Interviewer: Which surface of the head decoration protein from a Neisseriales bacterium does this nanobody cover?

The target is: MEVKMPNVFKDEYQNYDNLLTEATVKYTTGTETLQKGNKLKRGAVLGYISGTDKVTLVNKGATDTSKSVYCILATDIDATDKDMVVPVYYSGGFNTRNLTFGGNDTYKDHKLSARLVSIFFNSIPRG

The starting binder is: QVQLVESGGGVVQTGDSLMLSCTVSGHISNIEWMGWFRQTPRKQREFVAAIFPIDGNPIYGNSVKGRFTVSRDNAKNMVYLRMNSLKPEDTAVYFCAVTLVSIYGGYPDFGKTYWGQGTQVTVSS

The two are predicted to dock like this:
């Protein structure tokens, strides 16, 4: 097995024919402009503000496109005083306990829009 | 228990190149990303560049894209920033950063970002 990245952990099972193949969810990354007024932690779920080329904390109560999931913030950032260019994930699988949303939203409010942009919520029970 | 040490800062002229290095040492778990931020007086810390080991994909802030290159040495837990075509606007304290995570259920889980003390880059006219 070729190890692409040192931090990806995968058991080796490739010697058997299966209906389903082993696959990791592909992570893709990039940058976006976080709108002024946001002070957010890694894992904040962001919506795109159509017509502005900016992102903000997603909120199901928004009247614009930012009510739907677009990307996930990869670092803590303080954009209180100005727009900030930030690293984001566009796709991948994410543990829901590490995600934050606007208002009183939960991952259940956003799982559909996330799925439509290749962001998959993984709800892992705490033992 | 994790330490980041930057080096390579200095005073250069417009158009020059400079290479910053960062050594990450201590108890290093899984690395989500390694990268660089910068800060000038009276401004909040600005993203410069990062590399994500999971796919090796470097990403850049808008003002540095095409001029700066981030890279890493996986064996040595080092991250580098090669800065070409430097401008006075690039004058800042440059901070190395790393986010370490646990992996749970095959995905990144709890994480914490660690910061270096910063190295000054000054670009004169």
């Amino acid at each position: 097995m070729e190890v692409k990245m040192p931090n990806v952990f995968k058991d080796e099972y490739q010697n058997y024919d299966n209906l389903l193949t082993e696959a990791t969810v592909k992570y893709t990354t990039g940058t976006e402009t976080l709108q002024k007024g946001n002070k957010l932690k890694r894992g904040a779920v962001l919506g795109y503000i159509s017509g502005t080329d900016k992102v903000t904390l997603v909120n199901k109560g928004a009247t614009d496109t930012s009510k739907s999931v677009y990307c996930i913030l990869a670092t803590d950032i303080d954009a209180t005083d100005k727009d900030m260019v930030v690293p984001v994930y566009y796709s991948g699988g994410f543990n829901t306990r590490n995600l934050t949303f606007g208002g009183n939203d939960t991952y259940k409010d956003h799982k559909l829009s996330a799925r439509l942009v290749s962001i998959f919520f993984n709800s892992i029970p705490r033992g | 228990q994790v330490q980041l040490v930057e080096s390579g800062g200095g005073v250069v002229q417009t158009g020059d190149s400079l290479m910053l290095s960062c050594t990450v040492s201590g108890h290093i778990s899984n690395i989500e990303w390694m990268g660089w931020f910068r800060q000038t007086p009276r401004k909040q810390r600005e993203f410069v560049a990062a590399i994500f080991p999971i796919d090796g994909n470097p990403i850049y802030g808008n003002s540095v894209k095409g001029r700066f290159t981030v890279s890493r040495d996986n064996a040595k837990n080092m991250v580098y920033l090669r800065m070409n075509s430097l401008k006075p606007e690039d004058t800042a304290v440059y901070f190395c950063a790393v986010t370490l995570v646990s992996i749970y259920g095959g995905y990144p889980d709890f994480g914490k970002t660690y910061w270096g003390q910063g190295t000054q880059v000054t670009v004169s006219s």

Designer: It covers strands and loops bearing target Y27, P87 and Y89, along with the positively charged R42 and R97. Numbering is sequential along each chain and follows no antibody scheme. All the structures and outcomes here are computed predictions, with no experiment behind them.

Interviewer: What happens with W33→L in CDR1 and Y107→H in CDR3?

Designer: W33 hydrogen-bonds to the target's A74 backbone and rests against T75, while Y107 contacts target G93 and N122. Predicted affinity is far lower, and no reliable binding arrangement emerges. Shrinking either aromatic side chain could be responsible.

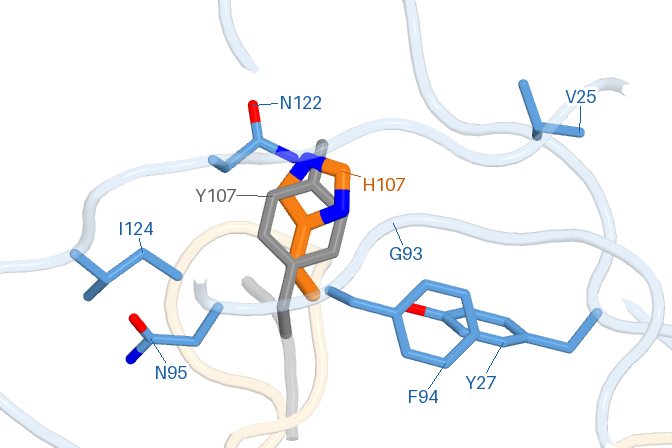
Y107→H near target G93 and N122, with the old side chain gray, the new one orange and target residues blue. Here and below, any dashes link polar atoms that lie close in one sampled model; a bond that most other predictions lack is treated as absent in the text.

Interviewer: And T113→E, in CDR3?

Designer: T113 has no consistent target contact. This variant is a better predicted binder and becomes the parent, the design that further substitutions build on. Glutamate hydrogen-bonds to target T75, despite the nearby negative D76. Binder D55 and G105 gain bonds to target T29 and N122, while binder W33 and Y104 lose some contact. The longer polar side chain may help directly or through these adjustments.

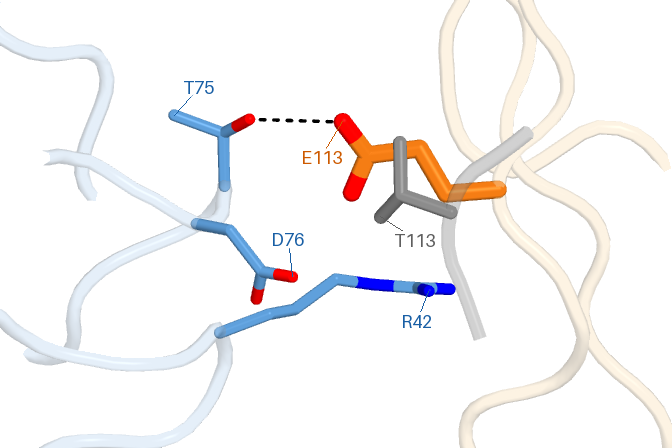
T113→E beside target R42, T75 and D76.

Interviewer: What about D109→N in the same loop?

Designer: D109 forms a salt bridge with target R97 and hydrogen bonds with N95 and N98. Predicted affinity is about the same, so the parent stays. Asparagine keeps only the N98 bond, suggesting that the charge is dispensable.

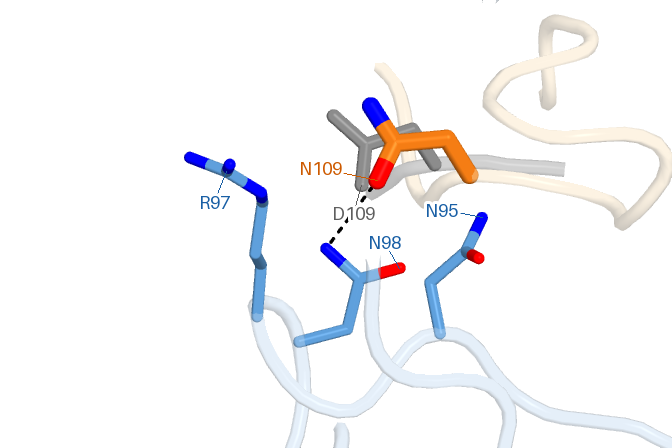
D109→N beside target N95, R97 and N98.

Interviewer: How do F52→A in CDR2 and L100→F in CDR3 fare?

Designer: F52 sits against target T29, A74, P87 and Y89, and L100's backbone bonds to target R42. The modelled interface deteriorates sharply, leaving the binder's placement uncertain. Alanine probably leaves a hydrophobic gap, though the added bulk at 100 could also matter.

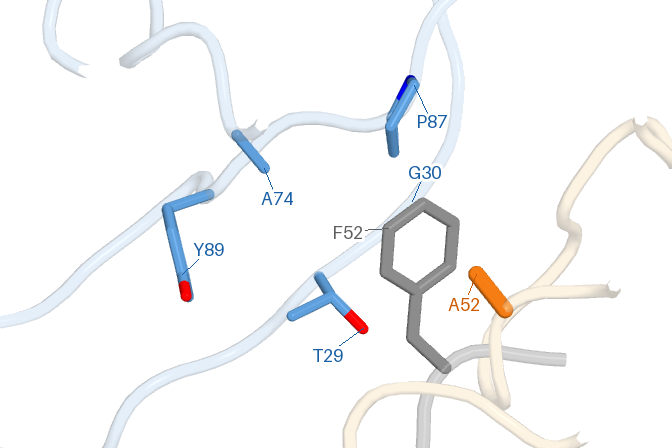
F52→A among target T29, A74, P87 and Y89.

Interviewer: What of T99→I with D109→L, both in CDR3?

Designer: T99 touches target R42, and D109 engages target N95, R97 and N98. The variant is expected to be a much weaker binder, with no dependable complex. Hydrocarbon side chains may suit these polar partners badly.

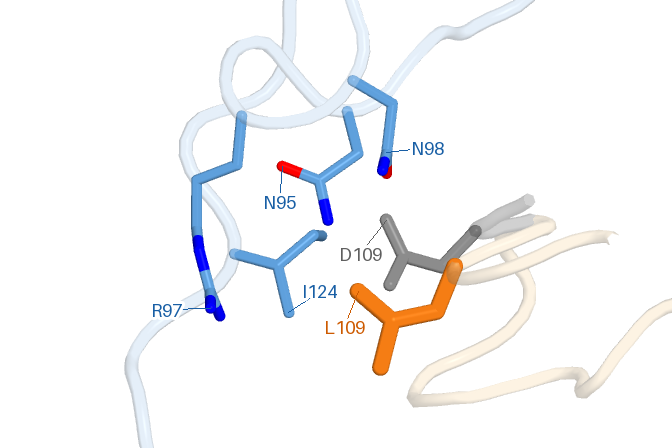
D109→L near target N95, R97 and N98.

Interviewer: And F52→I with D55→Y, in CDR2?

Designer: F52 covers the patch around target P87, and D55 hydrogen-bonds to target T29. Predicted affinity is much lower, and the new contacts cannot be trusted. Losing the flat ring, replacing a compact hydrogen-bond acceptor, or both may be the cause.

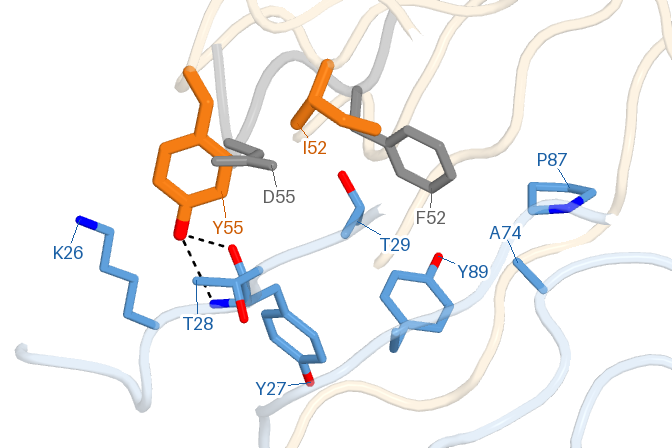
D55→Y and F52→I near target T29, P87 and Y89.

Interviewer: What does I103→L do?

Designer: This CDR3 isoleucine has no regular target partner. The modelled interface is about as good, and the parent is kept. Leucine finds no partner either, which probably explains the tolerance.

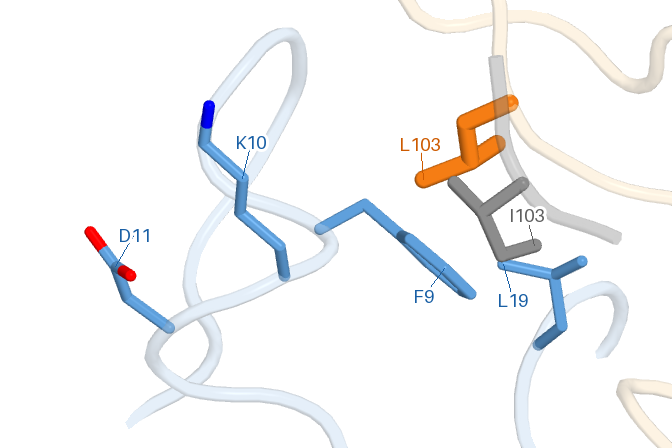
I103→L with target F9, K10, D11 and L19.

Interviewer: How about D109→L with F110→K?

Designer: Next to D109's polar contacts, F110 nestles among target R42, G43, Y89, F94 and N98. This is a far poorer predicted binder, without a settled position on the target. Lysine would bring positive charge into a partly aromatic site beside R42, but its effect cannot be separated from leucine's.

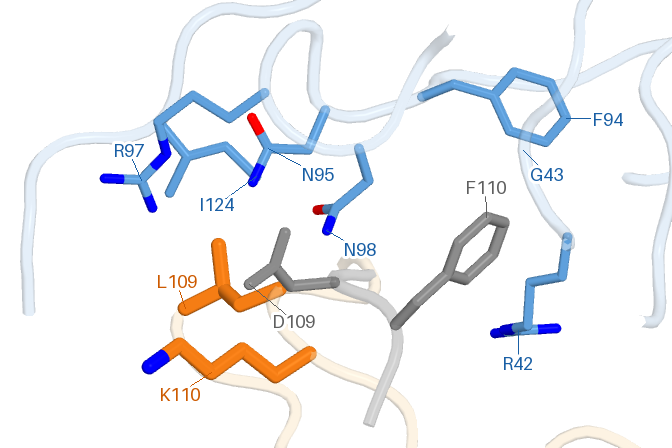
F110→K and D109→L near target R42, F94, R97 and N98.

Interviewer: Suppose W33→T comes with I59→N, in CDR2?

Designer: W33 bonds to the target's A74 backbone, and I59 lies over target G30, T31 and P87. Predicted affinity is far lower, with no credible docking. Both substitutions remove hydrophobic surface, a plausible cause.

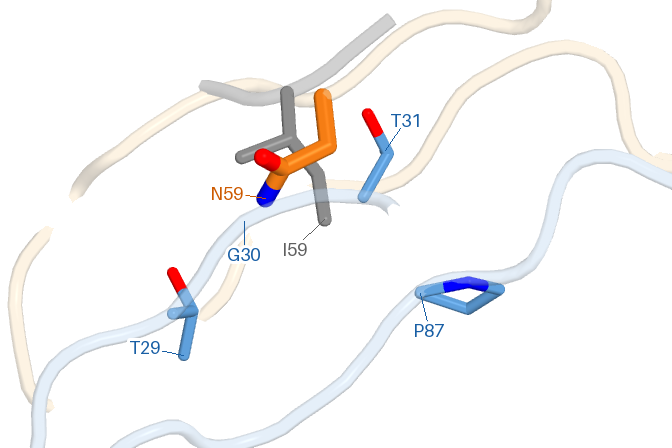
I59→N beside target G30, T31 and P87.

Interviewer: What follows from S102→M and Y107→Q in CDR3?

Designer: S102 makes no lasting contact, while Y107 meets target G93 and N122. The modelled interface deteriorates greatly. The binder shifts, glutamine meets target I124, and methionine remains unengaged. Backbone bonds from binder Y104 and G105 to target N95 and N122 disappear, so the pair may disturb the loop's fit.

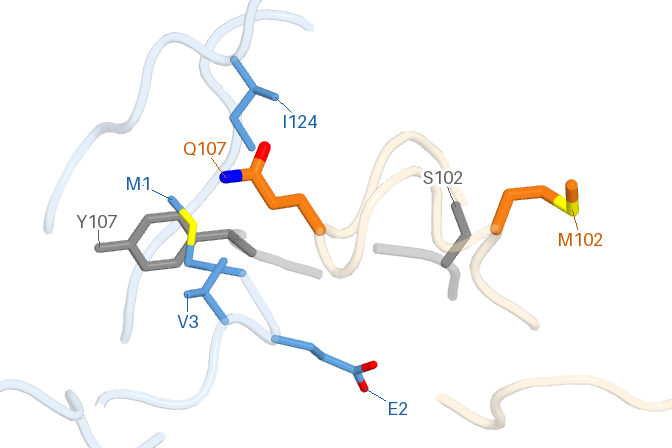
Y107→Q and S102→M with target M1, E2, V3 and I124, the old binder overlaid on the new pose.

Interviewer: And W33→L with Y104→H?

Designer: W33 has its bond to target A74. Y104, in CDR3, touches target R97 and I124 and bonds through its backbone to N95. This variant is expected to be a much weaker binder, and its placement is unclear. Every variant replacing W33 fares badly, which hints that tryptophan matters, although none changes it alone.

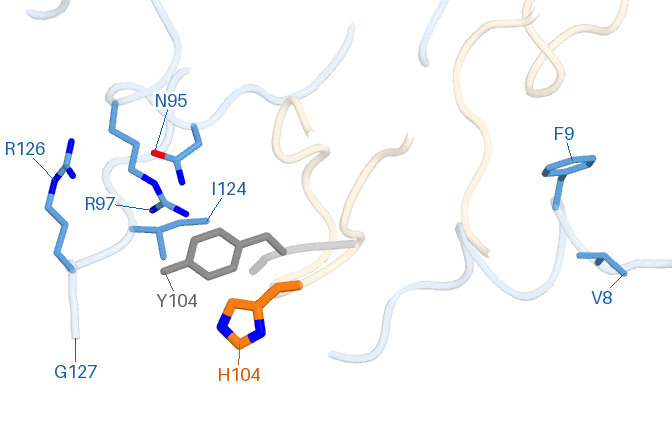
Y104→H near target N95, R97 and I124.

Interviewer: What about Y107→S by itself?

Designer: It removes the ring lying against target G93 and N122. Predicted affinity hardly moves, and the parent remains. Serine only grazes target N95, N122 and I124. The ring therefore seems optional here, and its loss alone is unlikely to explain the earlier results involving 107.

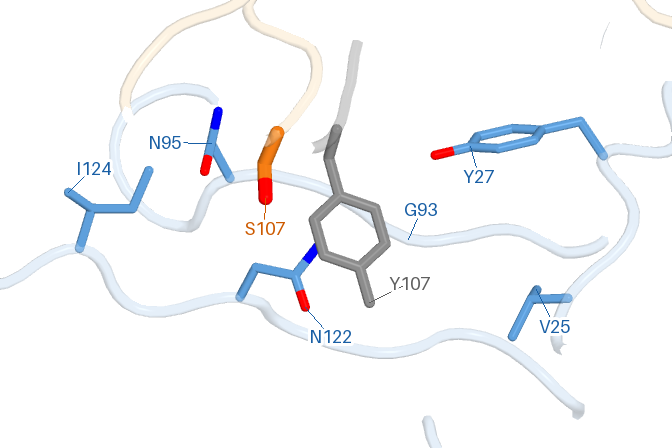
Y107→S near target G93, N95, N122 and I124.

Interviewer: How do Y104→S and P108→S do together?

Designer: Both original CDR3 residues bond through their backbones to target N95. Y104 also contacts target R97 and I124, and P108 touches target Y27. The modelled interface improves, making this the new parent. S104 has no stable contact, but S108 hydrogen-bonds to target Y27 and the backbones of G93 and N95. Binder G106 gains a bond to target Y27, and Y107 reaches target F94 and F120, while binder G105 and E113 lose their bonds. Unlike proline, serine offers a backbone NH and a hydroxyl, which may explain the gain, though neither substitution is isolated.

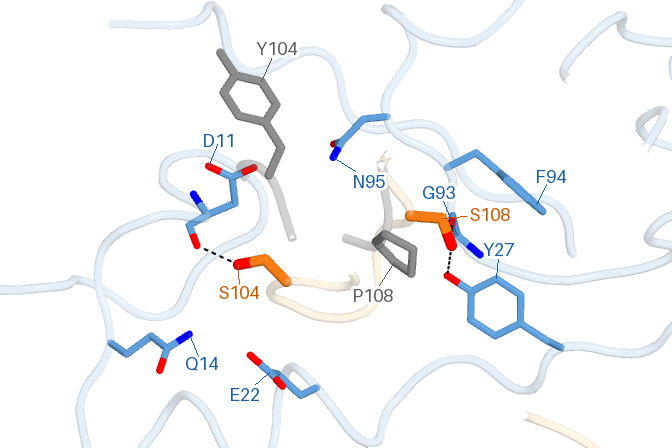
P108→S and Y104→S with target Y27, G93, F94 and N95.

Interviewer: And the neighboring G105→T?

Designer: G105 now lacks a consistent target partner. Predicted affinity is essentially unchanged, so glycine stays. Threonine also lacks one, and the loop apparently has room for it.

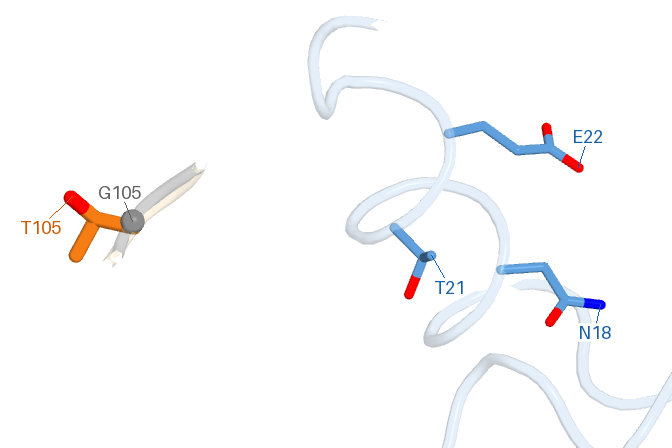
G105→T with target N18, T21 and E22.

Interviewer: What happens with F52→I and I59→L?

Designer: F52 contacts target T29, A74, P87 and Y89, and I59 contacts target G30, T31 and P87. The result is a much poorer predicted binder. I52 keeps only T29, L59 loses P87, and binder D55 and G106 each lose a hydrogen bond, despite some gains elsewhere. Both replacements are hydrophobic, so shape seems to matter too.

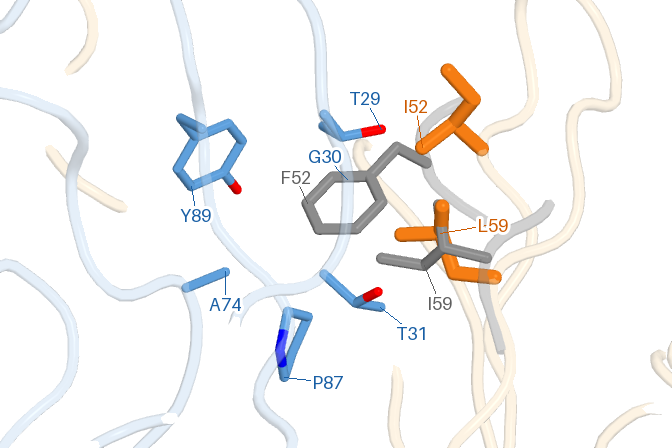
I59→L and F52→I near target T29, A74, P87 and Y89.

Interviewer: What about E113→I?

Designer: E113 now sits near target D76 without its earlier bond to T75. Predicted affinity is lower, so glutamate stays. Isoleucine touches target R42 and removes a like-charge pairing, so the contacts don't explain the decline.

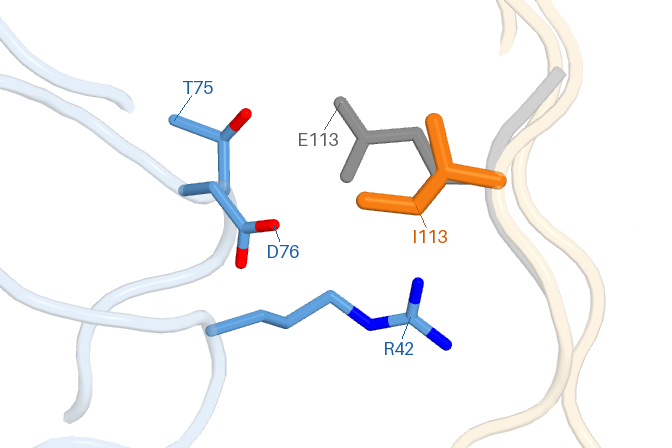
E113→I beside target R42, T75 and D76.

Interviewer: And P53→L in CDR2 with V101→I in CDR3?

Designer: Neither original residue steadily engages the target. The variant is a comparable predicted binder and is not carried forward. L53 stays unengaged and I101 just brushes target Y89, suggesting that both positions are peripheral.

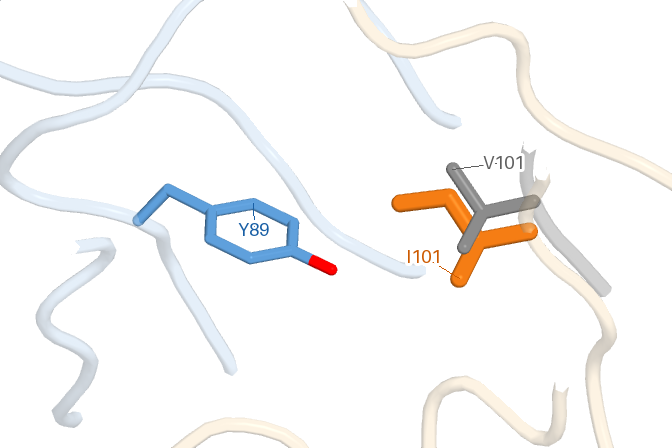
V101→I beside target Y89.

Interviewer: Where does that leave the design?

Designer: The best overall carries Y104→S, P108→S and T113→E. It has a confidently modelled interface and is expected to be a far stronger binder than the starting design.

Its sequence is: QVQLVESGGGVVQTGDSLMLSCTVSGHISNIEWMGWFRQTPRKQREFVAAIFPIDGNPIYGNSVKGRFTVSRDNAKNMVYLRMNSLKPEDTAVYFCAVTLVSISGGYSDFGKEYWGQGTQVTVSS

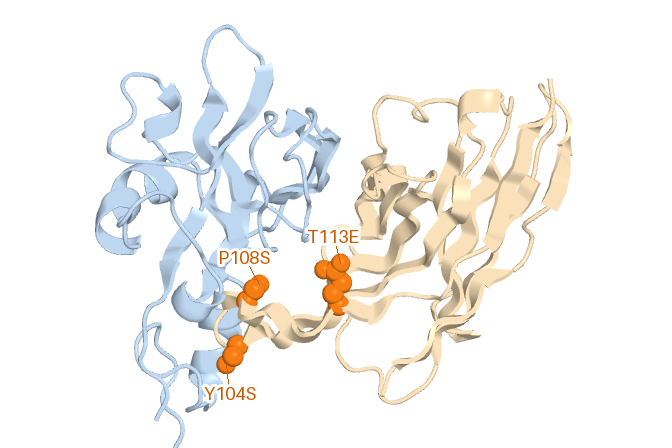
The final complex, with the target pale blue, the binder pale orange and side chains that differ from the start as orange spheres.

Interviewer: So what does this target want from a binder?

Designer: The predictions favor closely fitted hydrophobic side chains, aromatic F52 and branched I59, around target P87. They also favor keeping binder W33 near target A74, D55 at target T29, and F110 against target Y89 and F94, although all this evidence comes from paired substitutions.

In CDR3, they favor serine at 108, bonding to target Y27, G93 and N95, together with serine at 104. Position 109 accepts aspartate or asparagine, and 113 prefers glutamate to threonine or isoleucine. Positions 53, 101, 103 and 105 appear tolerant. The changes to avoid are those that shrink the aromatics at 33 and 52, put polar or charged groups at 59 and 110, or turn hydrocarbon side chains toward the target's polar N95, R97 and N98.